The target is a DUF1858 domain-containing protein from the Bacteroidota/Chlorobiota group.

Target sequence: MERIEHTTTIEDLVENVPRVVGYLIDQGLPCIVCGQPVWGTLAEMAREKGRTDQEIDKLIADMNSKLVLKKSP

Starting nanobody, numbered sequentially along the chain: QVQLVESGGGLVQAGGSLRLSCAASGRTVSTYGMGWFRQAPGKEREIVGAISRKYGFTFYADSVRGRVTISRDYAQNTVYLQMNSLKPEDTAVYYCAAGKGSSIYYLRDESYVDYWGQGTQVTVSS

A model of the two together, with the target as the first chain:
């Protein structure tokens, strides 16, 4: 996965981003329920769990920094 | 150039079961999100369900929830739709669909479908 965006689905995160499940648990945003990824996008899940738009922007920036490998040349 | 060929349709009594198959070319089942759609006479085509490419997460439409199961066989590059407790309103042409890189959340929108099969008729008699 090259970049995480507001429209990235939880399904795509779980399938393509290593360590994302643990990261989101640590952020208070558990993304697996009954063996299934939370339905919808990252932004939708975060907002439903009480995050503001500004917090979501910061979350996504942090996730891209920590979880999306810097694709060096 | 993905080719999808459905089979397994036919006439079945209400309360019966059918299993549809979608034989796909190449490595489609491991590369694409896969879905099943159906179109009843005079109605718009609607999603029945979908399965994600890696871990096999599934989505099912409310109208069929609890009565259908999507599964796949990577070795045969085939996706299945098992339908149980069939009702006359399940009568439709059933289509296999594939969306490149699409999650099952987005695959509910036909604009994310890149390839369609020819369809197989399912008729449920009372």
């Amino acid at each position: 996965m090259e970049r995480i965006e507001h429209t990235t689905t939880i399904e795509d995160l779980v399938e393509n981003v290593p360590r994302v499940v643990g990261y989101l648990i640590d952020q208070g945003l558990p993304c697996i329920v009954c063996g299934q990824p939370v339905w919808g996008t990252l932004a939708e899940m975060a907002r439903e769990k009480g995050r503001t738009d500004q917090e979501i922007d910061k979350l996504i920036a942090d996730m891209n920094s920590k979880l999306v490998l810097k694709k060096s040349p | 150039q993905v080719q999808l060929v459905e089979s397994g349709g036919g006439l079945v009594q209400a309360g019966g079961s059918l299993r549809l198959s979608c034989a796909a070319s190449g490595r489609t089942v491991s590369t694409y999100g896969m879905g099943w759609f159906r179109q009843a006479p005079g109605k718009e085509r609607e999603i029945v369900g979908a399965i994600s490419r890696k871990y096999g997460f599934t989505f099912y439409a409310d109208s069929v929830r609890g009565r259908v199961t999507i599964s796949r066989d990577y070795a045969q590059n085939t996706v299945y739709l098992q339908m149980n407790s069939l009702k006359p309103e399940d009568t439709a042409v059933y289509y296999c669909a594939a969306g490149k890189g699409s999650s099952i959340y987005y695959l509910r929108d036909e604009s994310y479908v890149d390839y369609w099969g020819q369809g197989t008729q399912v008729t449920v008699s009372s």

All structures and effects described here are a model's predictions, plausible but not verified by experiment.

The T58G/F59N mutant ranks far lower than the starting sequence. In the binder's CDR2, T58 only grazes target Q36, while F59 rests against target W39. After the mutations, the model finds no reliable binding pose. Trading an aromatic ring for a small polar amide may leave the tryptophan poorly covered, though the glycine could also loosen the backbone.

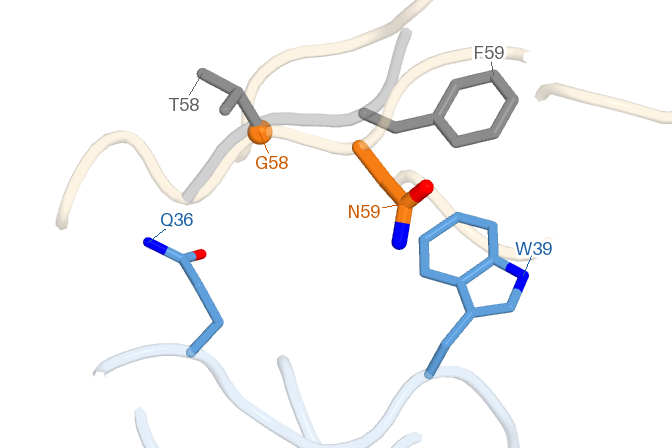
T58G/F59N near target Q36 and W39, with old side chains in gray, new ones in orange and target residues in blue. Here and below, any dashes link polar atoms that lie close in one sampled model; some don't hold up in repeat predictions, and the text doesn't count them.

S103R/R108Y, in CDR3, is predicted to be strongly deleterious. Binder S103 normally sits against target T9 and E11, and binder R108 lies on target W39. The mutant cannot be placed with confidence. Arginine may be too bulky for the serine's spot, but this pair does not separate the two effects.

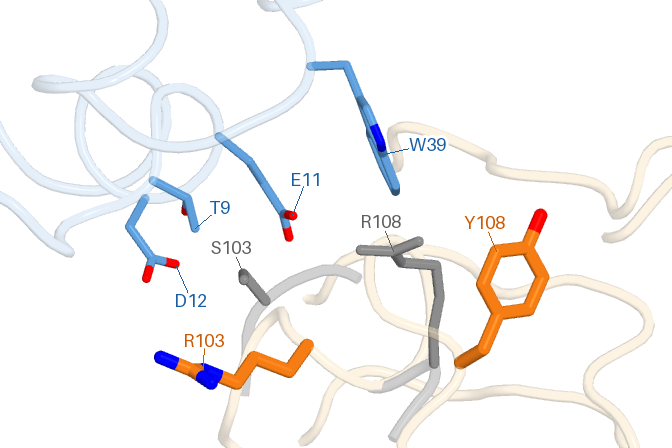
S103R/R108Y laid onto the parent's pose, with target T9, E11, D12 and W39.

With K54H/Y105I, the design ranks much lower. Binder K54, in CDR2, packs against target E15 and hydrogen-bonds with it. Binder Y105, in CDR3, covers target T9, W39 and G40 and hydrogen-bonds to E44. Isoleucine has neither the ring nor the hydroxyl, and histidine is mostly uncharged, so either change could explain why no convincing pose remains.

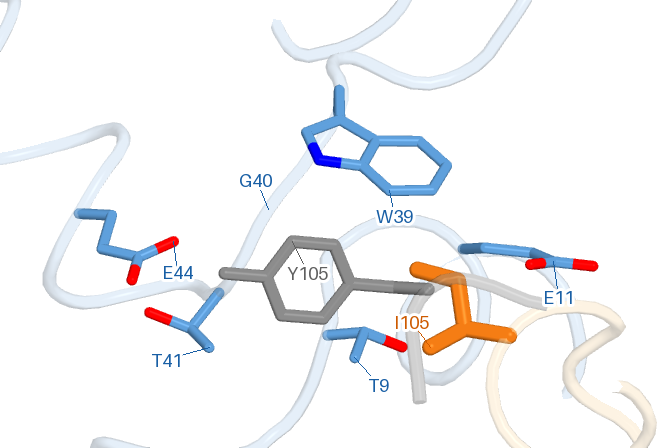
Y105I beside target T9, W39, G40 and E44.

K54H/Y105M is predicted to be very harmful. It disturbs the same contacts, and again the model settles on no pose. Methionine is more flexible than isoleucine but cannot replace the hydroxyl's bond to target E44. Since both mutants carry K54H, neither isolates position 105.

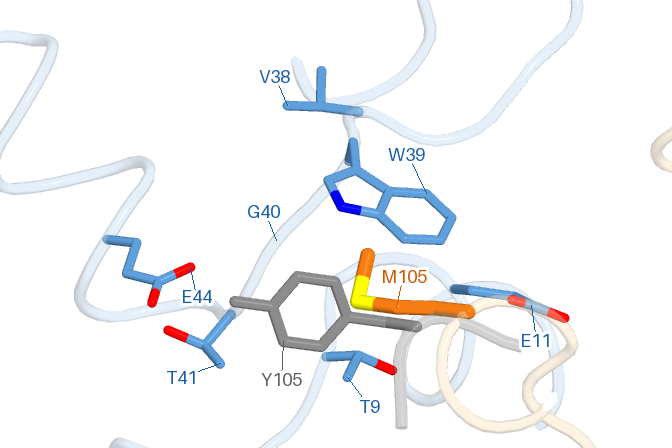
Y105M beside target T9, W39, G40 and E44.

S103A alone ranks far below the parent sequence. Alanine still touches target T9 and E11, but the neighboring binder residue, I104, loses its packing on target W39. The serine hydroxyl may help shape the loop, even though it shows no hydrogen bond to the target.

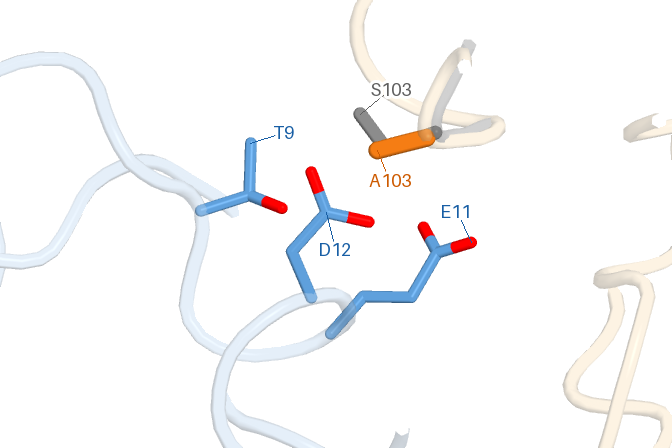
S103A with target T9, E11 and D12.

I104M, in CDR3, is predicted to be beneficial. Like isoleucine, methionine makes a backbone hydrogen bond to target E11 and packs against E11 and W39. What is new is that binder Y105 also reaches target T41. An unbranched, flexible hydrophobic side chain probably lets the loop settle more closely. The parent sequence now carries I104M.

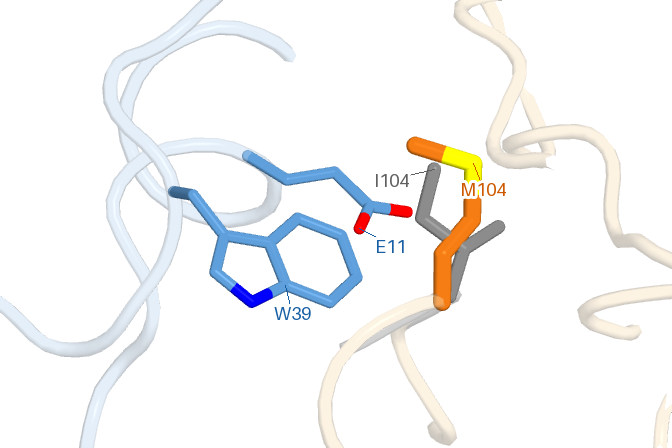
I104M next to target E11 and W39.

The S52K/Y105E mutant ranks far lower. Binder S52, in CDR2, tucks against target E11 and hydrogen-bonds to E15, and the mutant has no dependable pose. Lysine complements those acids in charge but may not fit. Meanwhile, glutamate at 105 removes the ring from target W39 and would bring a negative charge toward E44.

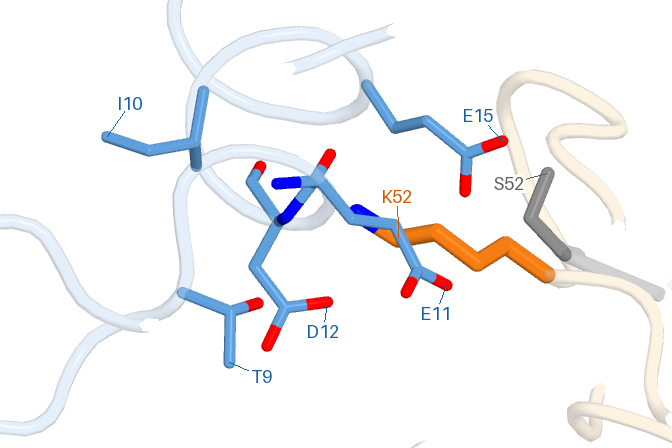
S52K laid onto the parent's pose, with target E11, D12 and E15.

K54G is predicted to be highly deleterious. The binder's backbone still hydrogen-bonds to target E15, but the packing on that residue and the bond to its backbone are gone. This suggests that the lysine side chain contributes something the main chain cannot supply.

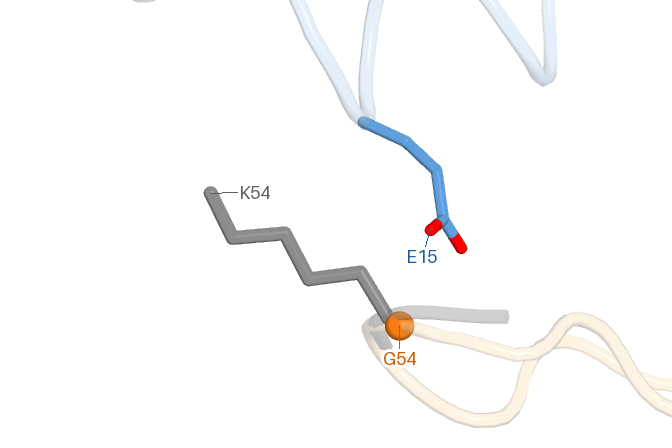
K54G next to target E15.

For G101T, in CDR3, the prediction is very harmful. Neither residue makes a steady contact with the target, yet binder S103 loses its packing on target T9. The effect is probably indirect, since glycine allows backbone shapes that a branched threonine resists.

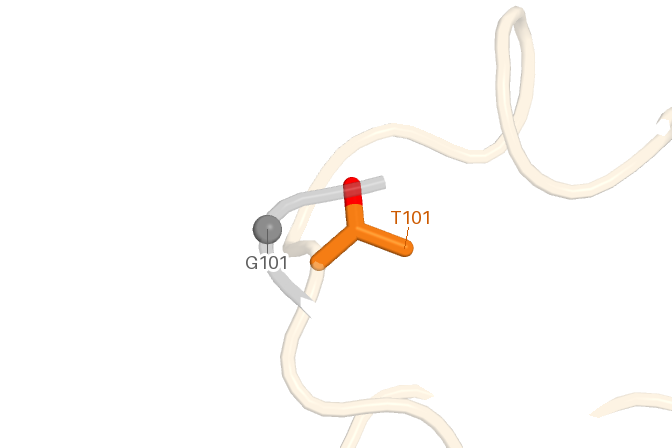
G101T, with no target residue close enough to show.

G56R ranks much lower than the parent sequence. This CDR2 glycine just brushes target E15, and arginine finds no lasting partner despite the acidic surface. So small a contact change does not explain the drop, but the loop may need glycine to turn.

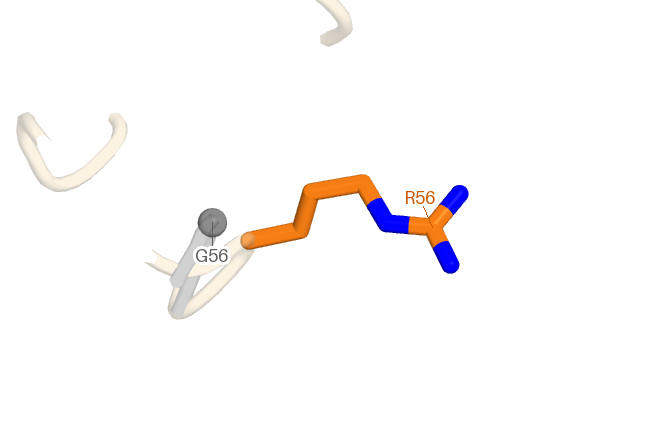
G56R, with no target residue within drawing range.

The G101A mutation is predicted to be strongly deleterious. There is no steady target contact to lose here, yet one added methyl group leaves the binder without a reliable pose. Together with G101T, this points to a need for glycine's backbone freedom or tiny size in CDR3.

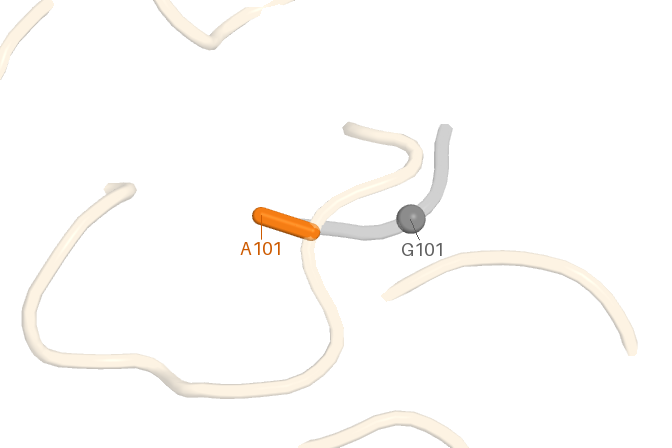
G101A laid onto the parent's pose, with no target residue near enough to show.

On its own, S103R ranks far lower. The serine's snug contact with target T9 and E11 gives way to an uncertain pose, so this mutation is damaging even without R108Y. Given the alanine result, the position seems to need a side chain that is both small and polar.

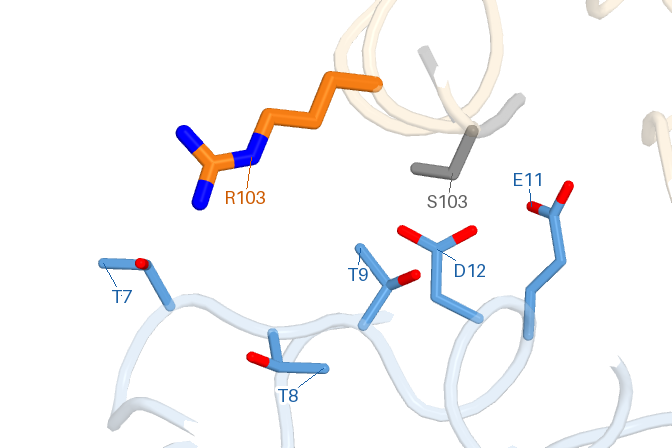
S103R laid onto the parent's pose, with target T9, E11 and D12.

R53K/F59Y, in CDR2, is predicted to be helpful. Binder K53 keeps the arginine's backbone hydrogen bond to target E15 and adds a salt bridge with D12. Binder Y59 packs on target W39 as phenylalanine did. Nearby, binder K54 exchanges its bond to the target's E15 backbone for one to N16. The salt bridge is a plausible source of the gain, but neither mutation is tested alone. Both join I104M in the parent sequence.

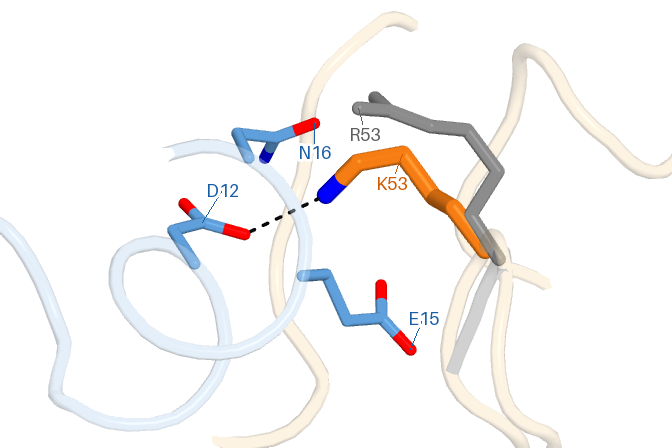
R53K with target D12, E15 and N16.

Y105F/Y106N ranks far below this new parent sequence. Phenylalanine keeps the ring at 105 but lacks the hydroxyl that bonds to target E44. Binder Y106 normally hydrogen-bonds to the target's T7 backbone and packs on T9, which asparagine is probably too short to do. No trustworthy pose emerges, and either loss could be responsible.

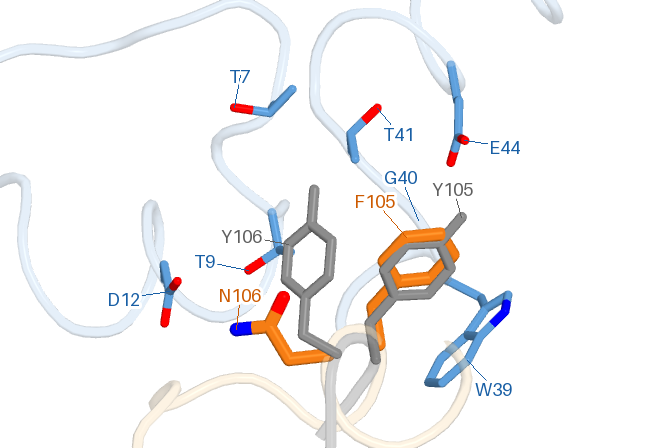
Y105F/Y106N with target T7, T9, W39 and E44.

S52P is predicted to be very harmful. Proline cannot donate the hydrogen bond that serine gives target E15, and its ring may distort the backbone near E11. The model can no longer place the binder with confidence.

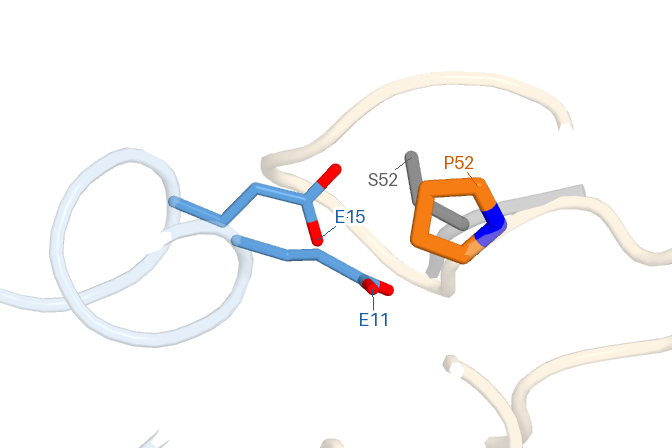
S52P laid onto the parent's pose, with target E11 and E15.

With Y105H, the design ranks much lower. Histidine still touches target T9 and W39, but loses G40, T41 and the bond to E44. Binder K53 also lets go of target D12 and E15, and binder K54 trades target N16 for the E15 backbone. New hydrogen bonds from binder S102 to target D12 and binder S103 to target T9 do not compensate. The smaller ring apparently cannot span the site as tyrosine does.

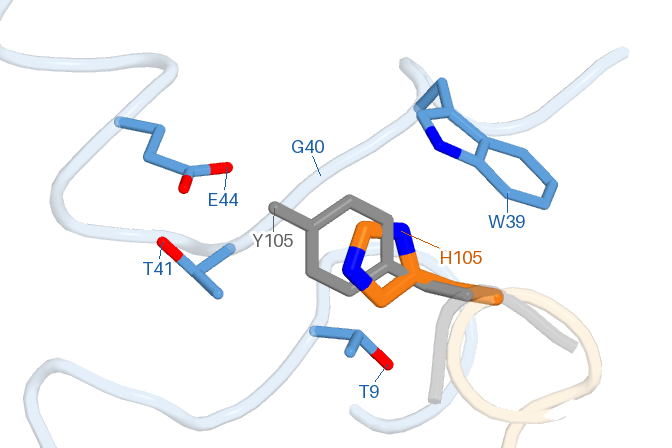
Y105H with target T9, W39, G40, T41 and E44.

K54R is predicted to be strongly deleterious. Arginine stays on target E15 and bonds to its backbone, but loses N16. The salt bridge from binder K53 to target D12 disappears too, as does the contact of binder Y105 with target T41. Positive charge alone seems insufficient, and the broader arginine tip may nudge the binder out of position.

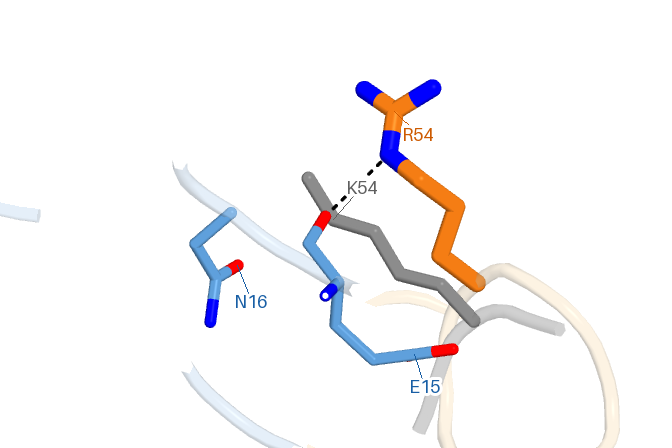
K54R with target E15 and N16.

The Y106L mutant ranks far lower. Leucine makes no steady target contact, giving up both the T7 backbone bond and the packing on T9. In CDR2, binder K53 loses target D12 and E15, and binder K54 shifts from target N16 to the E15 backbone. The tyrosine likely anchors one edge of the interface and so helps align the rest.

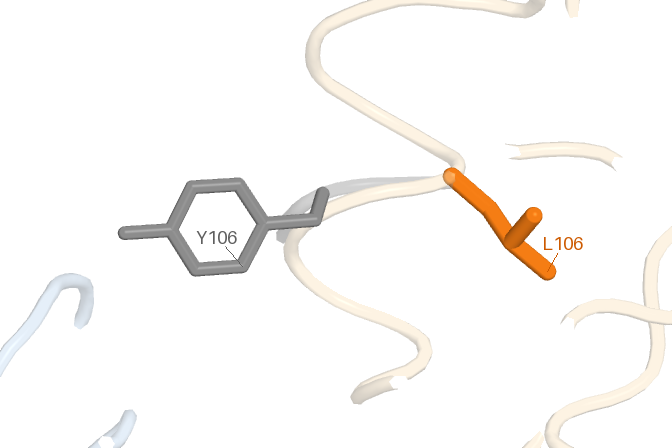
Y106L with the parent laid onto the mutant's pose, and no target residue close enough to show.

The best design overall carries R53K/F59Y/I104M. It ranks higher than the start and has a confidently predicted interface.

Final sequence: QVQLVESGGGLVQAGGSLRLSCAASGRTVSTYGMGWFRQAPGKEREIVGAISKKYGFTYYADSVRGRVTISRDYAQNTVYLQMNSLKPEDTAVYYCAAGKGSSMYYLRDESYVDYWGQGTQVTVSS

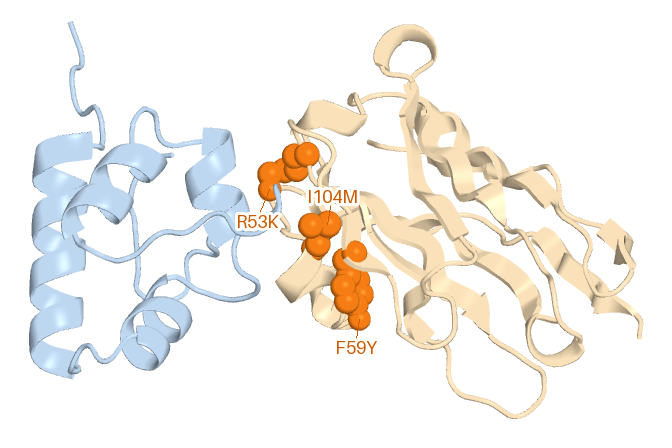
The whole final complex, with the target in pale blue, the binder in pale orange and the mutated side chains as orange spheres.

Against the target's acidic helix, which holds E11, D12 and E15, the predictions favor a small hydrogen-bond donor at binder position 52 and lysines at 53 and 54, reaching target D12 and N16 respectively. Binder Y55 and F57 pack on target V14 and E15, although neither is varied here. Around target W39, the preferred design has an aromatic ring at 59, methionine rather than isoleucine at 104, and the original R108. On the target's T7 and T9 side, the model favors serine at 103 and tyrosines at 105 and 106, whose length and hydroxyls suit bonds to target E44 and the T7 backbone.

The predictions argue against replacing the binder's glycines at 56 and 101, even though they have little or no contact with the target, and against shortening either CDR3 tyrosine. They also discourage adding positive charge simply because the surface is acidic: arginine at 54, 56 or 103 ranks far lower each time.